User: The target is large ribosomal subunit protein mL53: MAAGRRVALRAVRDVTVRFCPFDGNVRSVREFLAAIGTEKARLTNSNCQIVADVRHDTSEPVVNVTFNDGEKLTMKGTNLTFKELISFFSERCAMKGDPQAQETMVSK

The starting nanobody, numbered sequentially along its chain, is: QLQLVESGGGLVQAGGSMRLSCAASGSISFGPAGWHRQAPGKQRELVAAIIKDNTYYDDSVKGRFTISRDNTKNTVYLQMNSLKVEDTAVYYCARVNVDEDDKRYWGQGTQVTVSS

Predicted starting complex, target first:
């Protein structure tokens, strides 16, 4: 997946990915969790906490991001593809000065 | 057509151990896998799941249960230690095949009974 190849977490304080893994319509957030949880991504910021909030209550999938500057980003996975999730995430990181996030957006 | 076959259930004394296995009868990709249980009169609840590099455990089983998988045997395991009477339930294996647009498969269930 080219869009997730160069994920960087330098501007990110924590990410929580909530989903019911045995329900439908969760592929995008599951793929997003996998992309940000790679060893390459984690090495860009060892202090960034990534949490898989696994549910069984049929709640809709959600990605919650808190950036180092306190800004929060909420992405509802029901209506967003993996590519869209990565794009919105990378755009915010790029706006906060992460040079790898800018490279990720250009390589699209 | 694809079936999940659970094995390893049965009767065990409290404090004992038991390992459940869930083998797939055919080709299934290595998507999410997990174990659910349903005790008499209760709703089915997720006990443990494994999703690529992430594991999940219900608080009631943390430190006692371990989920694992062997990709060469296409089998998912649940190691259950320090079993308690409240662990008595039918245990169901669930797997998701990402190659079939996240089609979900469930086993028929295996009974685990913990006697005091």
């Amino acid at each position: 997946m080219a869009a997730g190849r160069r994920v960087a977490l330098r501007a990110v304080r924590d990410v929580t990915v909530r989903f019911c893994p045995f329900d439908g319509n969760v592929r995008s957030v599951r793929e997003f969790l996998a992309a940000i949880g790679t060893e390459k991504a984690r090495l860009t910021n060892s202090n960034c906490q990534i949490v898989a909030d696994v549910r069984h209550d049929t709640s809709e999938p959600v990605v919650n991001v808190t950036f180092n500057d306190g800004e929060k980003l909420t992405m509802k996975g029901t209506n967003l593809t993996f590519k869209e999730l990565i794009s919105f995430f990378s755009e915010r990181c790029a706006m906060k000065g992460d040079p790898q996030a800018q490279e990720t957006m250009v390589s699209k | 057509q694809l079936q999940l076959v659970e094995s390893g259930g049965g009767l065990v004394q409290a404090g004992g151990s038991m390992r459940l296995s869930c083998a797939a009868s055919g080709s299934i990709s290595f998507g999410p896998a997990g174990w659910h249980r349903q005790a008499p009169g209760k709703q089915r609840e997720l006990v443990a799941a494994i999703i690529k590099d992430n594991t999940y455990y219900d608080d009631s089983v943390k430190g006692r249960f371990t989920i694992s998988r062997d990709n060469t045997k296409n089998t998912v395991y649940l190691q259950m230690n320090s079993l308690k009477v409240e662990d008595t339930a039918v245990y169901y294996c669930a797997r998701v095949n990402v190659d079939e647009d996240d089609k979900r498969y469930w086993g028929q269930g295996t009974q685990v009974t913990v006697s005091s």

All structures and binding effects here are computed predictions, not laboratory measurements.

Binder A33, in CDR1, only grazes target F22. With A33D, how would the binder fare against the starting design?

Reply: It is predicted to do worse, and no reliable binding pose emerges. A charged carboxylate is probably unwelcome beside the nonpolar ring of F22. The swap is dropped.

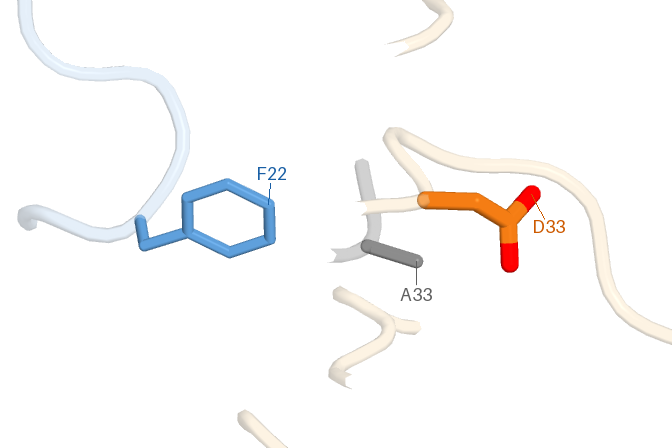
A33D beside target F22, with the old side chain in gray, the new one in orange and target residues in blue. Throughout, dashed lines are the polar contacts of just the one model drawn; the text goes by what most predictions agree on, which may be fewer bonds.

User: Is the target expected to be bound less tightly after A33Y, at the same spot?

Reply: No, about equally tightly in the prediction. The binder adopts a different pose, in which Y33 has no consistent target contact, so the ring seems to add nothing. Alanine stays.

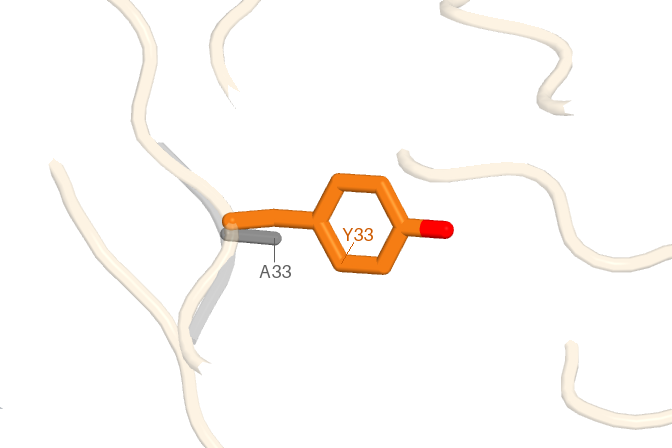
A33Y, with the old binder laid onto the new pose and no target residue close enough to draw.

User: Binder I51, in CDR2, rests against target F19, P21 and R30. Any predicted binding penalty from I51S?

Reply: Yes, a large predicted penalty, with no dependable pose. Serine is probably too small and polar to cover this largely nonpolar patch.

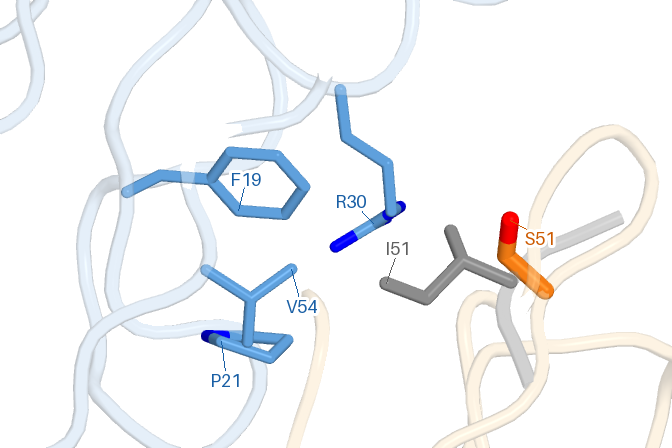
I51S laid onto the earlier pose, with target F19, P21, R30 and V54.

User: Were the binder to carry I51D instead, how would it fare?

Reply: Likely far worse than the starting design, and its placement is uncertain. Aspartate could in principle pair with target R30, but both polar swaps suggest that hydrophobic bulk matters more here. I51 stays.

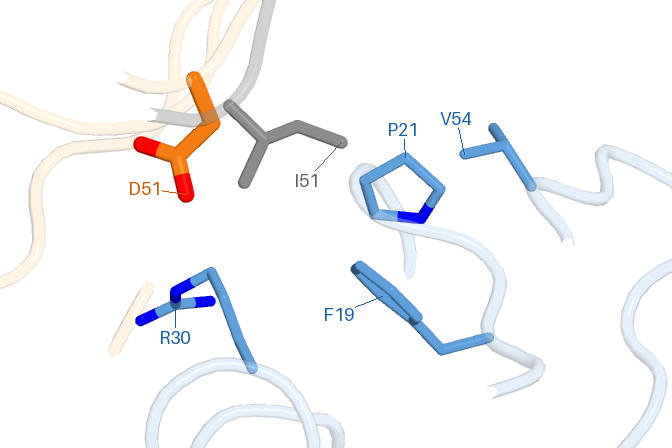
I51D laid onto the earlier pose, with target F19, P21, R30 and V54.

User: Binder N54, in CDR2, brushes target L33 and A52. Is looser binding expected after N54S?

Reply: Yes, far looser binding is predicted, without a trustworthy pose. Such light contacts do not explain so large a loss, though asparagine may help shape the CDR2 turn.

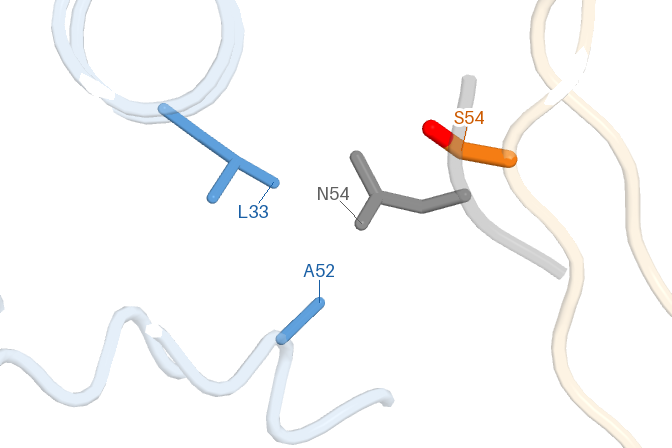
N54S laid onto the earlier pose, near target L33 and A52.

User: Binder T55, also in CDR2, has no lasting contact with the target. Any computed penalty from T55I?

Reply: None; it's a large predicted bonus. I55 makes no lasting contact either, so the gain has no direct explanation at the interface. Isoleucine might steady the strand between binder N54 and Y56. This mutant becomes the best design so far, and T55I is carried forward.

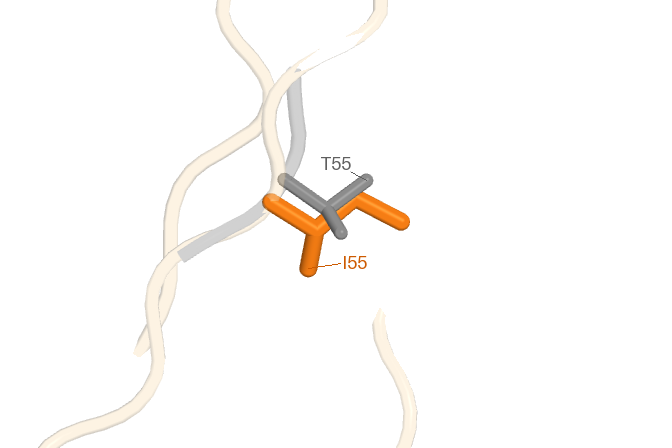
T55I, with no target residue close enough to draw.

User: Binder D102, in CDR3, forms salt bridges with target R27 and R30. How would D102K fare against the best design so far?

Reply: It is predicted to fare far worse, with no convincing pose. Lysine cannot form those bridges, and its positive charge probably repels both arginines.

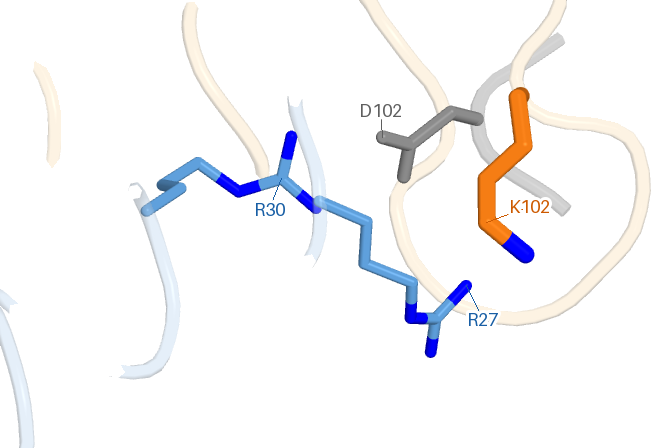
D102K laid onto the earlier pose, with target R27 and R30.

User: Binder K52, in CDR2, just reaches target A34. Will modelled binding be less tight after K52G?

Reply: No, it is predicted to be tighter. G52 has no persistent target contact, but binder I51 recovers the packing against target F19 seen in the starting design. Losing the long side chain, or gaining backbone freedom, may let the loop settle. The best design so far is now K52G+T55I.

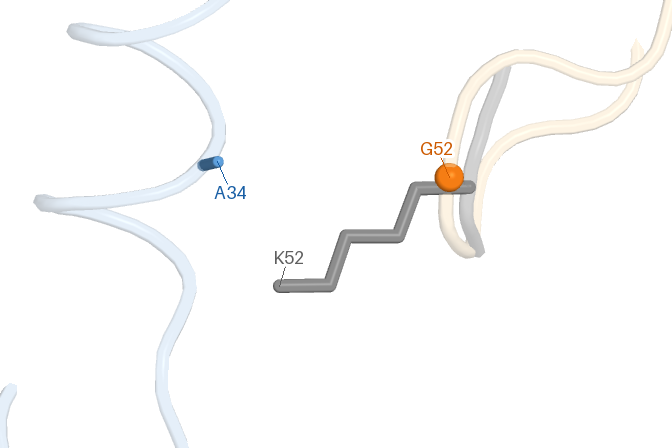
K52G near target A34.

User: Binder A94, in CDR3, sits against target F22. Any predicted penalty from A94Y?

Reply: Yes, a heavy one is predicted, and the binder cannot be placed with confidence. Tyrosine probably takes up the space that F22 needs.

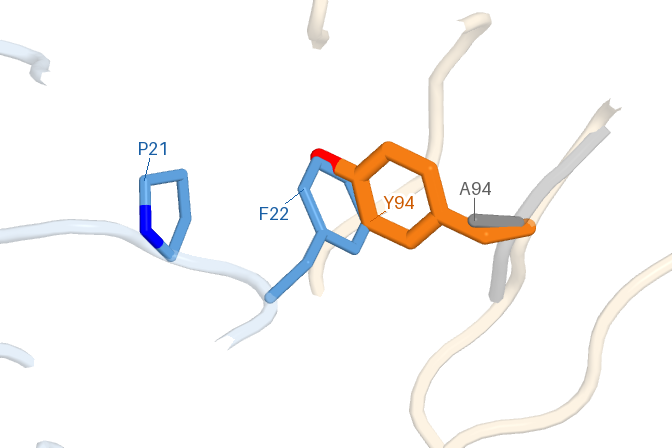
A94Y laid onto the earlier pose, with target P21 and F22.

User: Binder G34, in CDR1, lightly touches target F22. How would a G34S mutant compare?

Reply: Likely far worse than the best design so far, with no reliable pose. Even a small side chain may crowd F22 or disturb the binder residues around it.

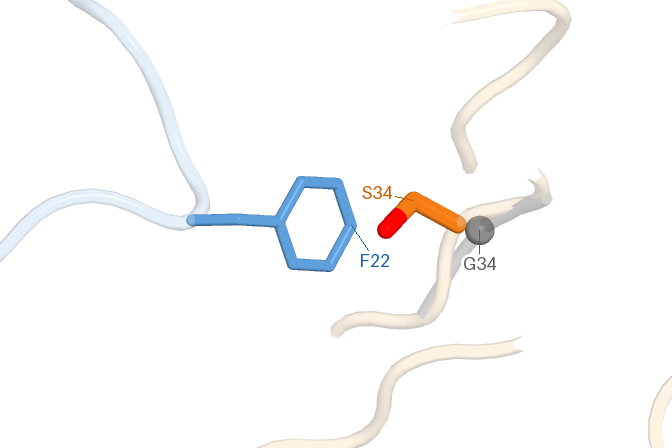
G34S laid onto the earlier pose, beside target F22.

User: Binder D102 now lies against target R27 while pairing with both R27 and R30. Is weaker binding expected after D102Q?

Reply: Yes, much weaker in the prediction, and the pose is uncertain. Glutamine can form hydrogen bonds but is neutral. Together with D102K, this suggests that the negative charge itself matters, beyond simply avoiding repulsion.

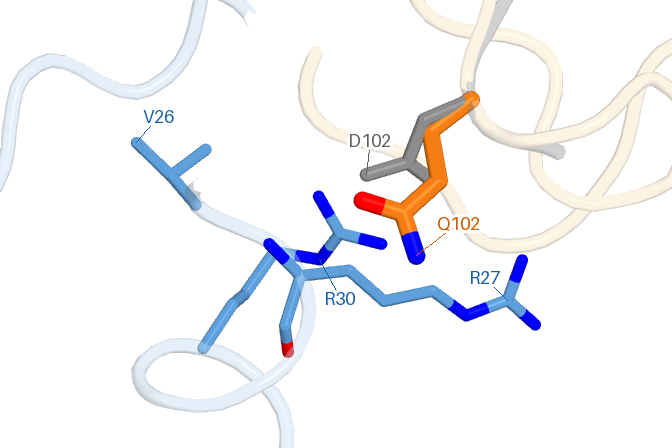
D102Q laid onto the earlier pose, with target V26, R27 and R30.

User: Binder V98, in CDR3, hydrogen-bonds through its backbone to target R27. Any computed penalty from V98Y?

Reply: Yes, a large computed penalty. Y98 leans on target R30, and the backbone bond disappears. Binder P32 and I51 both lose their packing against R30, and I51 also loses target F19. The ring seems to win its contact by displacing more useful ones.

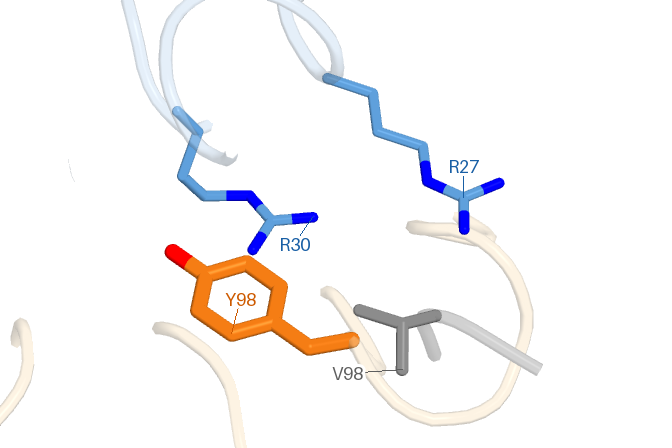
V98Y with target R27 and R30.

User: Binder P32, in CDR1, nestles against target P21, F22 and R30. How would the binder do with P32F?

Reply: Far worse than the best design so far, by prediction, with no well-defined pose. Phenylalanine is nonpolar, but it may be too bulky here, and it gives up proline's restraint on the backbone.

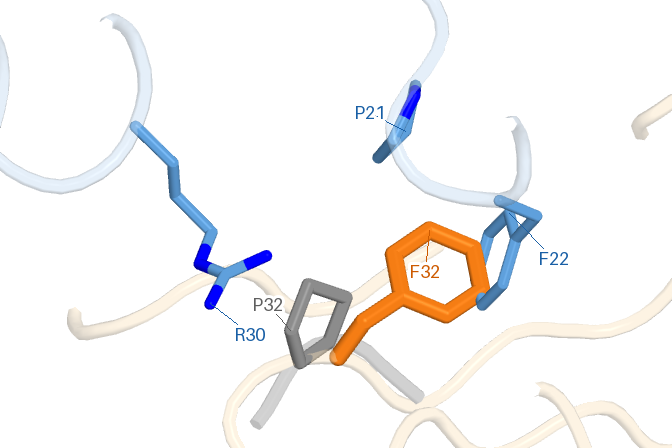
P32F laid onto the earlier pose, with target P21, F22 and R30.

User: Binder V96, in CDR3, presses against target F22. Is the target expected to be held less tightly after V96E?

Reply: Yes, a far weaker hold is predicted, and no dependable pose appears. Glutamate probably brings charge into the nonpolar lining around F22, and nearby target D23 may repel it.

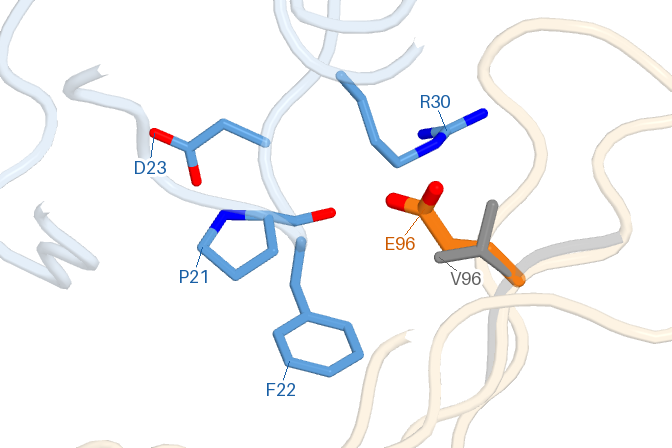
V96E laid onto the earlier pose, with target P21, F22, D23 and R30.

User: Back at binder P32, against target P21, F22 and R30, is there any predicted penalty from P32Q?

Reply: Yes, a steep one is predicted, with the binder's placement in doubt. A flexible, polar glutamine is probably a poor substitute for the compact proline ring.

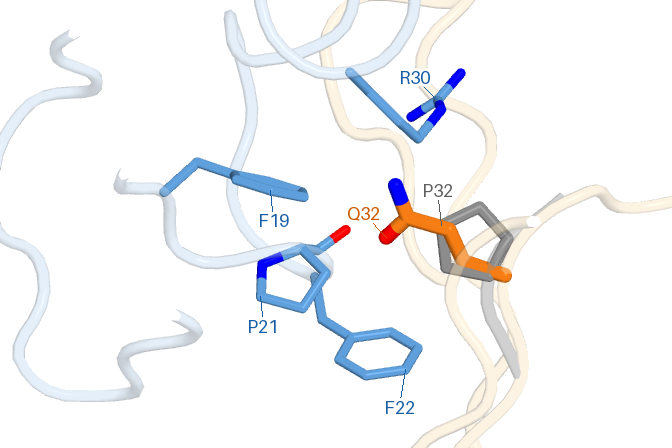
P32Q laid onto the earlier pose, with target F19, P21, F22 and R30.

User: Binder D99, in CDR3, makes no consistent target contact. How would D99L fare?

Reply: Likely far worse than the best design so far, without a convincing pose. The contacts do not explain this. Aspartate might support the loop shape that presents binder D101 and D102 to the target's arginines.

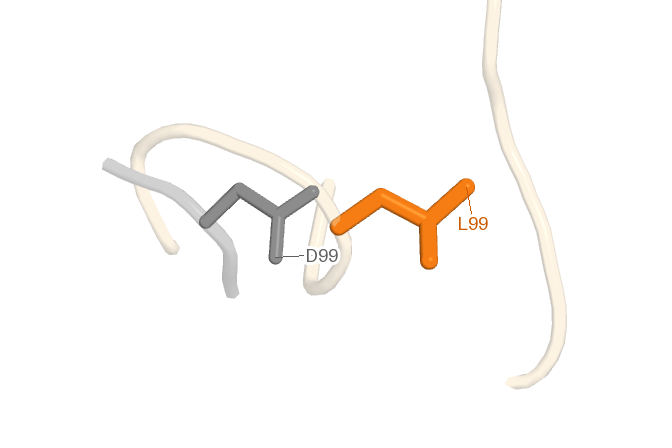
D99L, with no target residue close enough to draw.

User: Will modelled binding loosen after P32S, which replaces the binder proline beside target P21, F22 and R30 with something small?

Reply: Yes, it is predicted to loosen greatly, again with no reliable pose. Since a small residue also loses, bulk alone cannot explain the results here. Proline's rigidity and nonpolar shape probably both count.

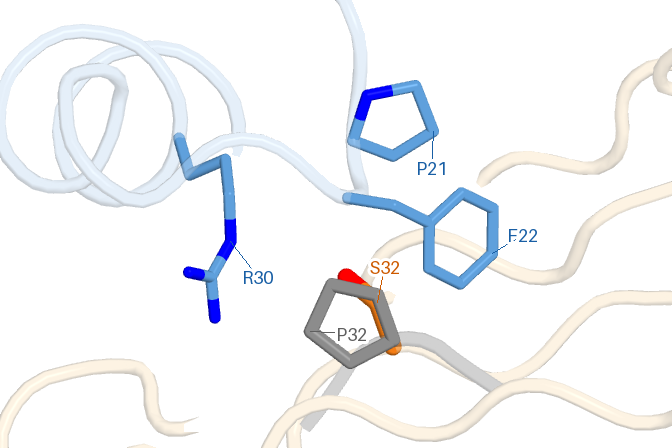
P32S with target P21, F22 and R30.

User: Any computed penalty from P32Y at that same position?

Reply: Yes, a large one is computed, and the pose is unresolved. Like the other replacements, tyrosine presumably cannot reproduce proline's close fit or its hold on the CDR1 backbone.

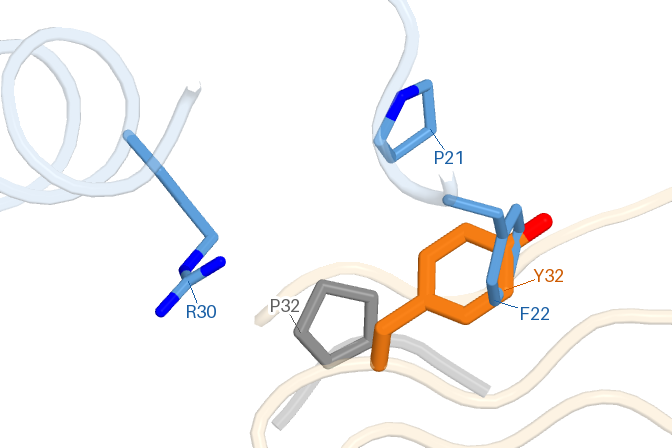
P32Y laid onto the earlier pose, with target P21, F22 and R30.

User: Binder Y56, in CDR2, lies against target V54. Were the binder to carry Y56M, how would it fare?

Reply: It is predicted to do far worse than the best design so far. M56 still meets V54, and binder I51 gains contact with V54 too, so the contacts alone do not account for the loss. The flat, rigid tyrosine ring may support this edge better than flexible methionine.

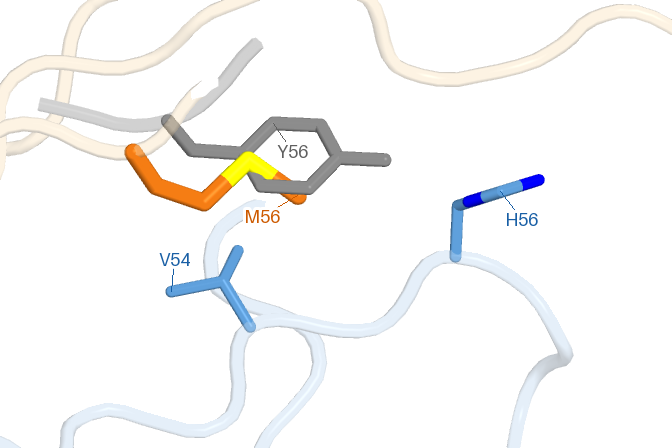
Y56M with target V54 and H56.

User: Which design is best overall?

Reply: The K52G+T55I mutant, with this sequence: QLQLVESGGGLVQAGGSMRLSCAASGSISFGPAGWHRQAPGKQRELVAAIIGDNIYYDDSVKGRFTISRDNTKNTVYLQMNSLKVEDTAVYYCARVNVDEDDKRYWGQGTQVTVSS

It is predicted to bind far better than the starting design, with moderate confidence in the modelled interface. Neither new residue touches the target consistently, so both gains are probably indirect.

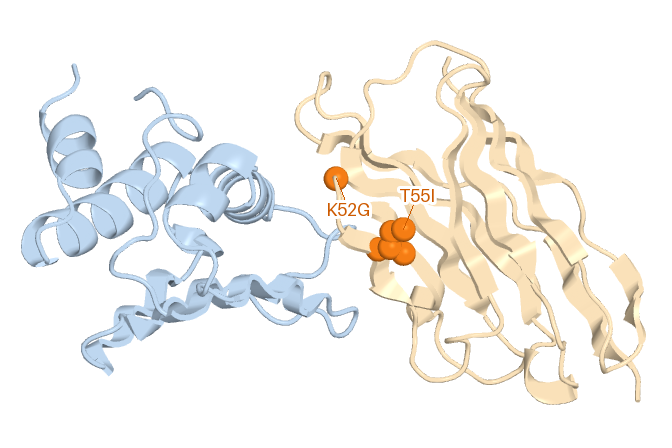
The whole final complex, with the target in pale blue, the binder in pale orange and the changes K52G+T55I as orange spheres.

User: What does this target want from a binder?

Reply: The predictions favor a snug, mostly nonpolar pocket for target F22, lined by binder P32, H36, L46, A49, A94, V96 and R104. R104 also hydrogen-bonds to the F22 backbone. Around this pocket they favor proline at binder position 32, glycine at 34, a small side chain at 94 and a hydrophobic one at 96.

They also favor acidic partners for the target's arginines: binder D101 pairs with R27, and D102 with both R27 and R30, while the backbone of binder V98 bonds to R27. In CDR2, they favor hydrophobic I51 against target F19, P21 and R30, N54 against target A52, and aromatic Y56 against target V54, supported by binder G52 and I55. The roles of binder H36, L46, A49, D101 and R104 rest on modelled contacts alone, since no swap tests them.

The predictions argue against adding charge or bulk inside the F22 pocket, making binder position 51 polar, removing the negative charge at 102, or placing a large ring at 98. They also caution against treating residues with little or no target contact, such as binder N54 and D99, as free to change.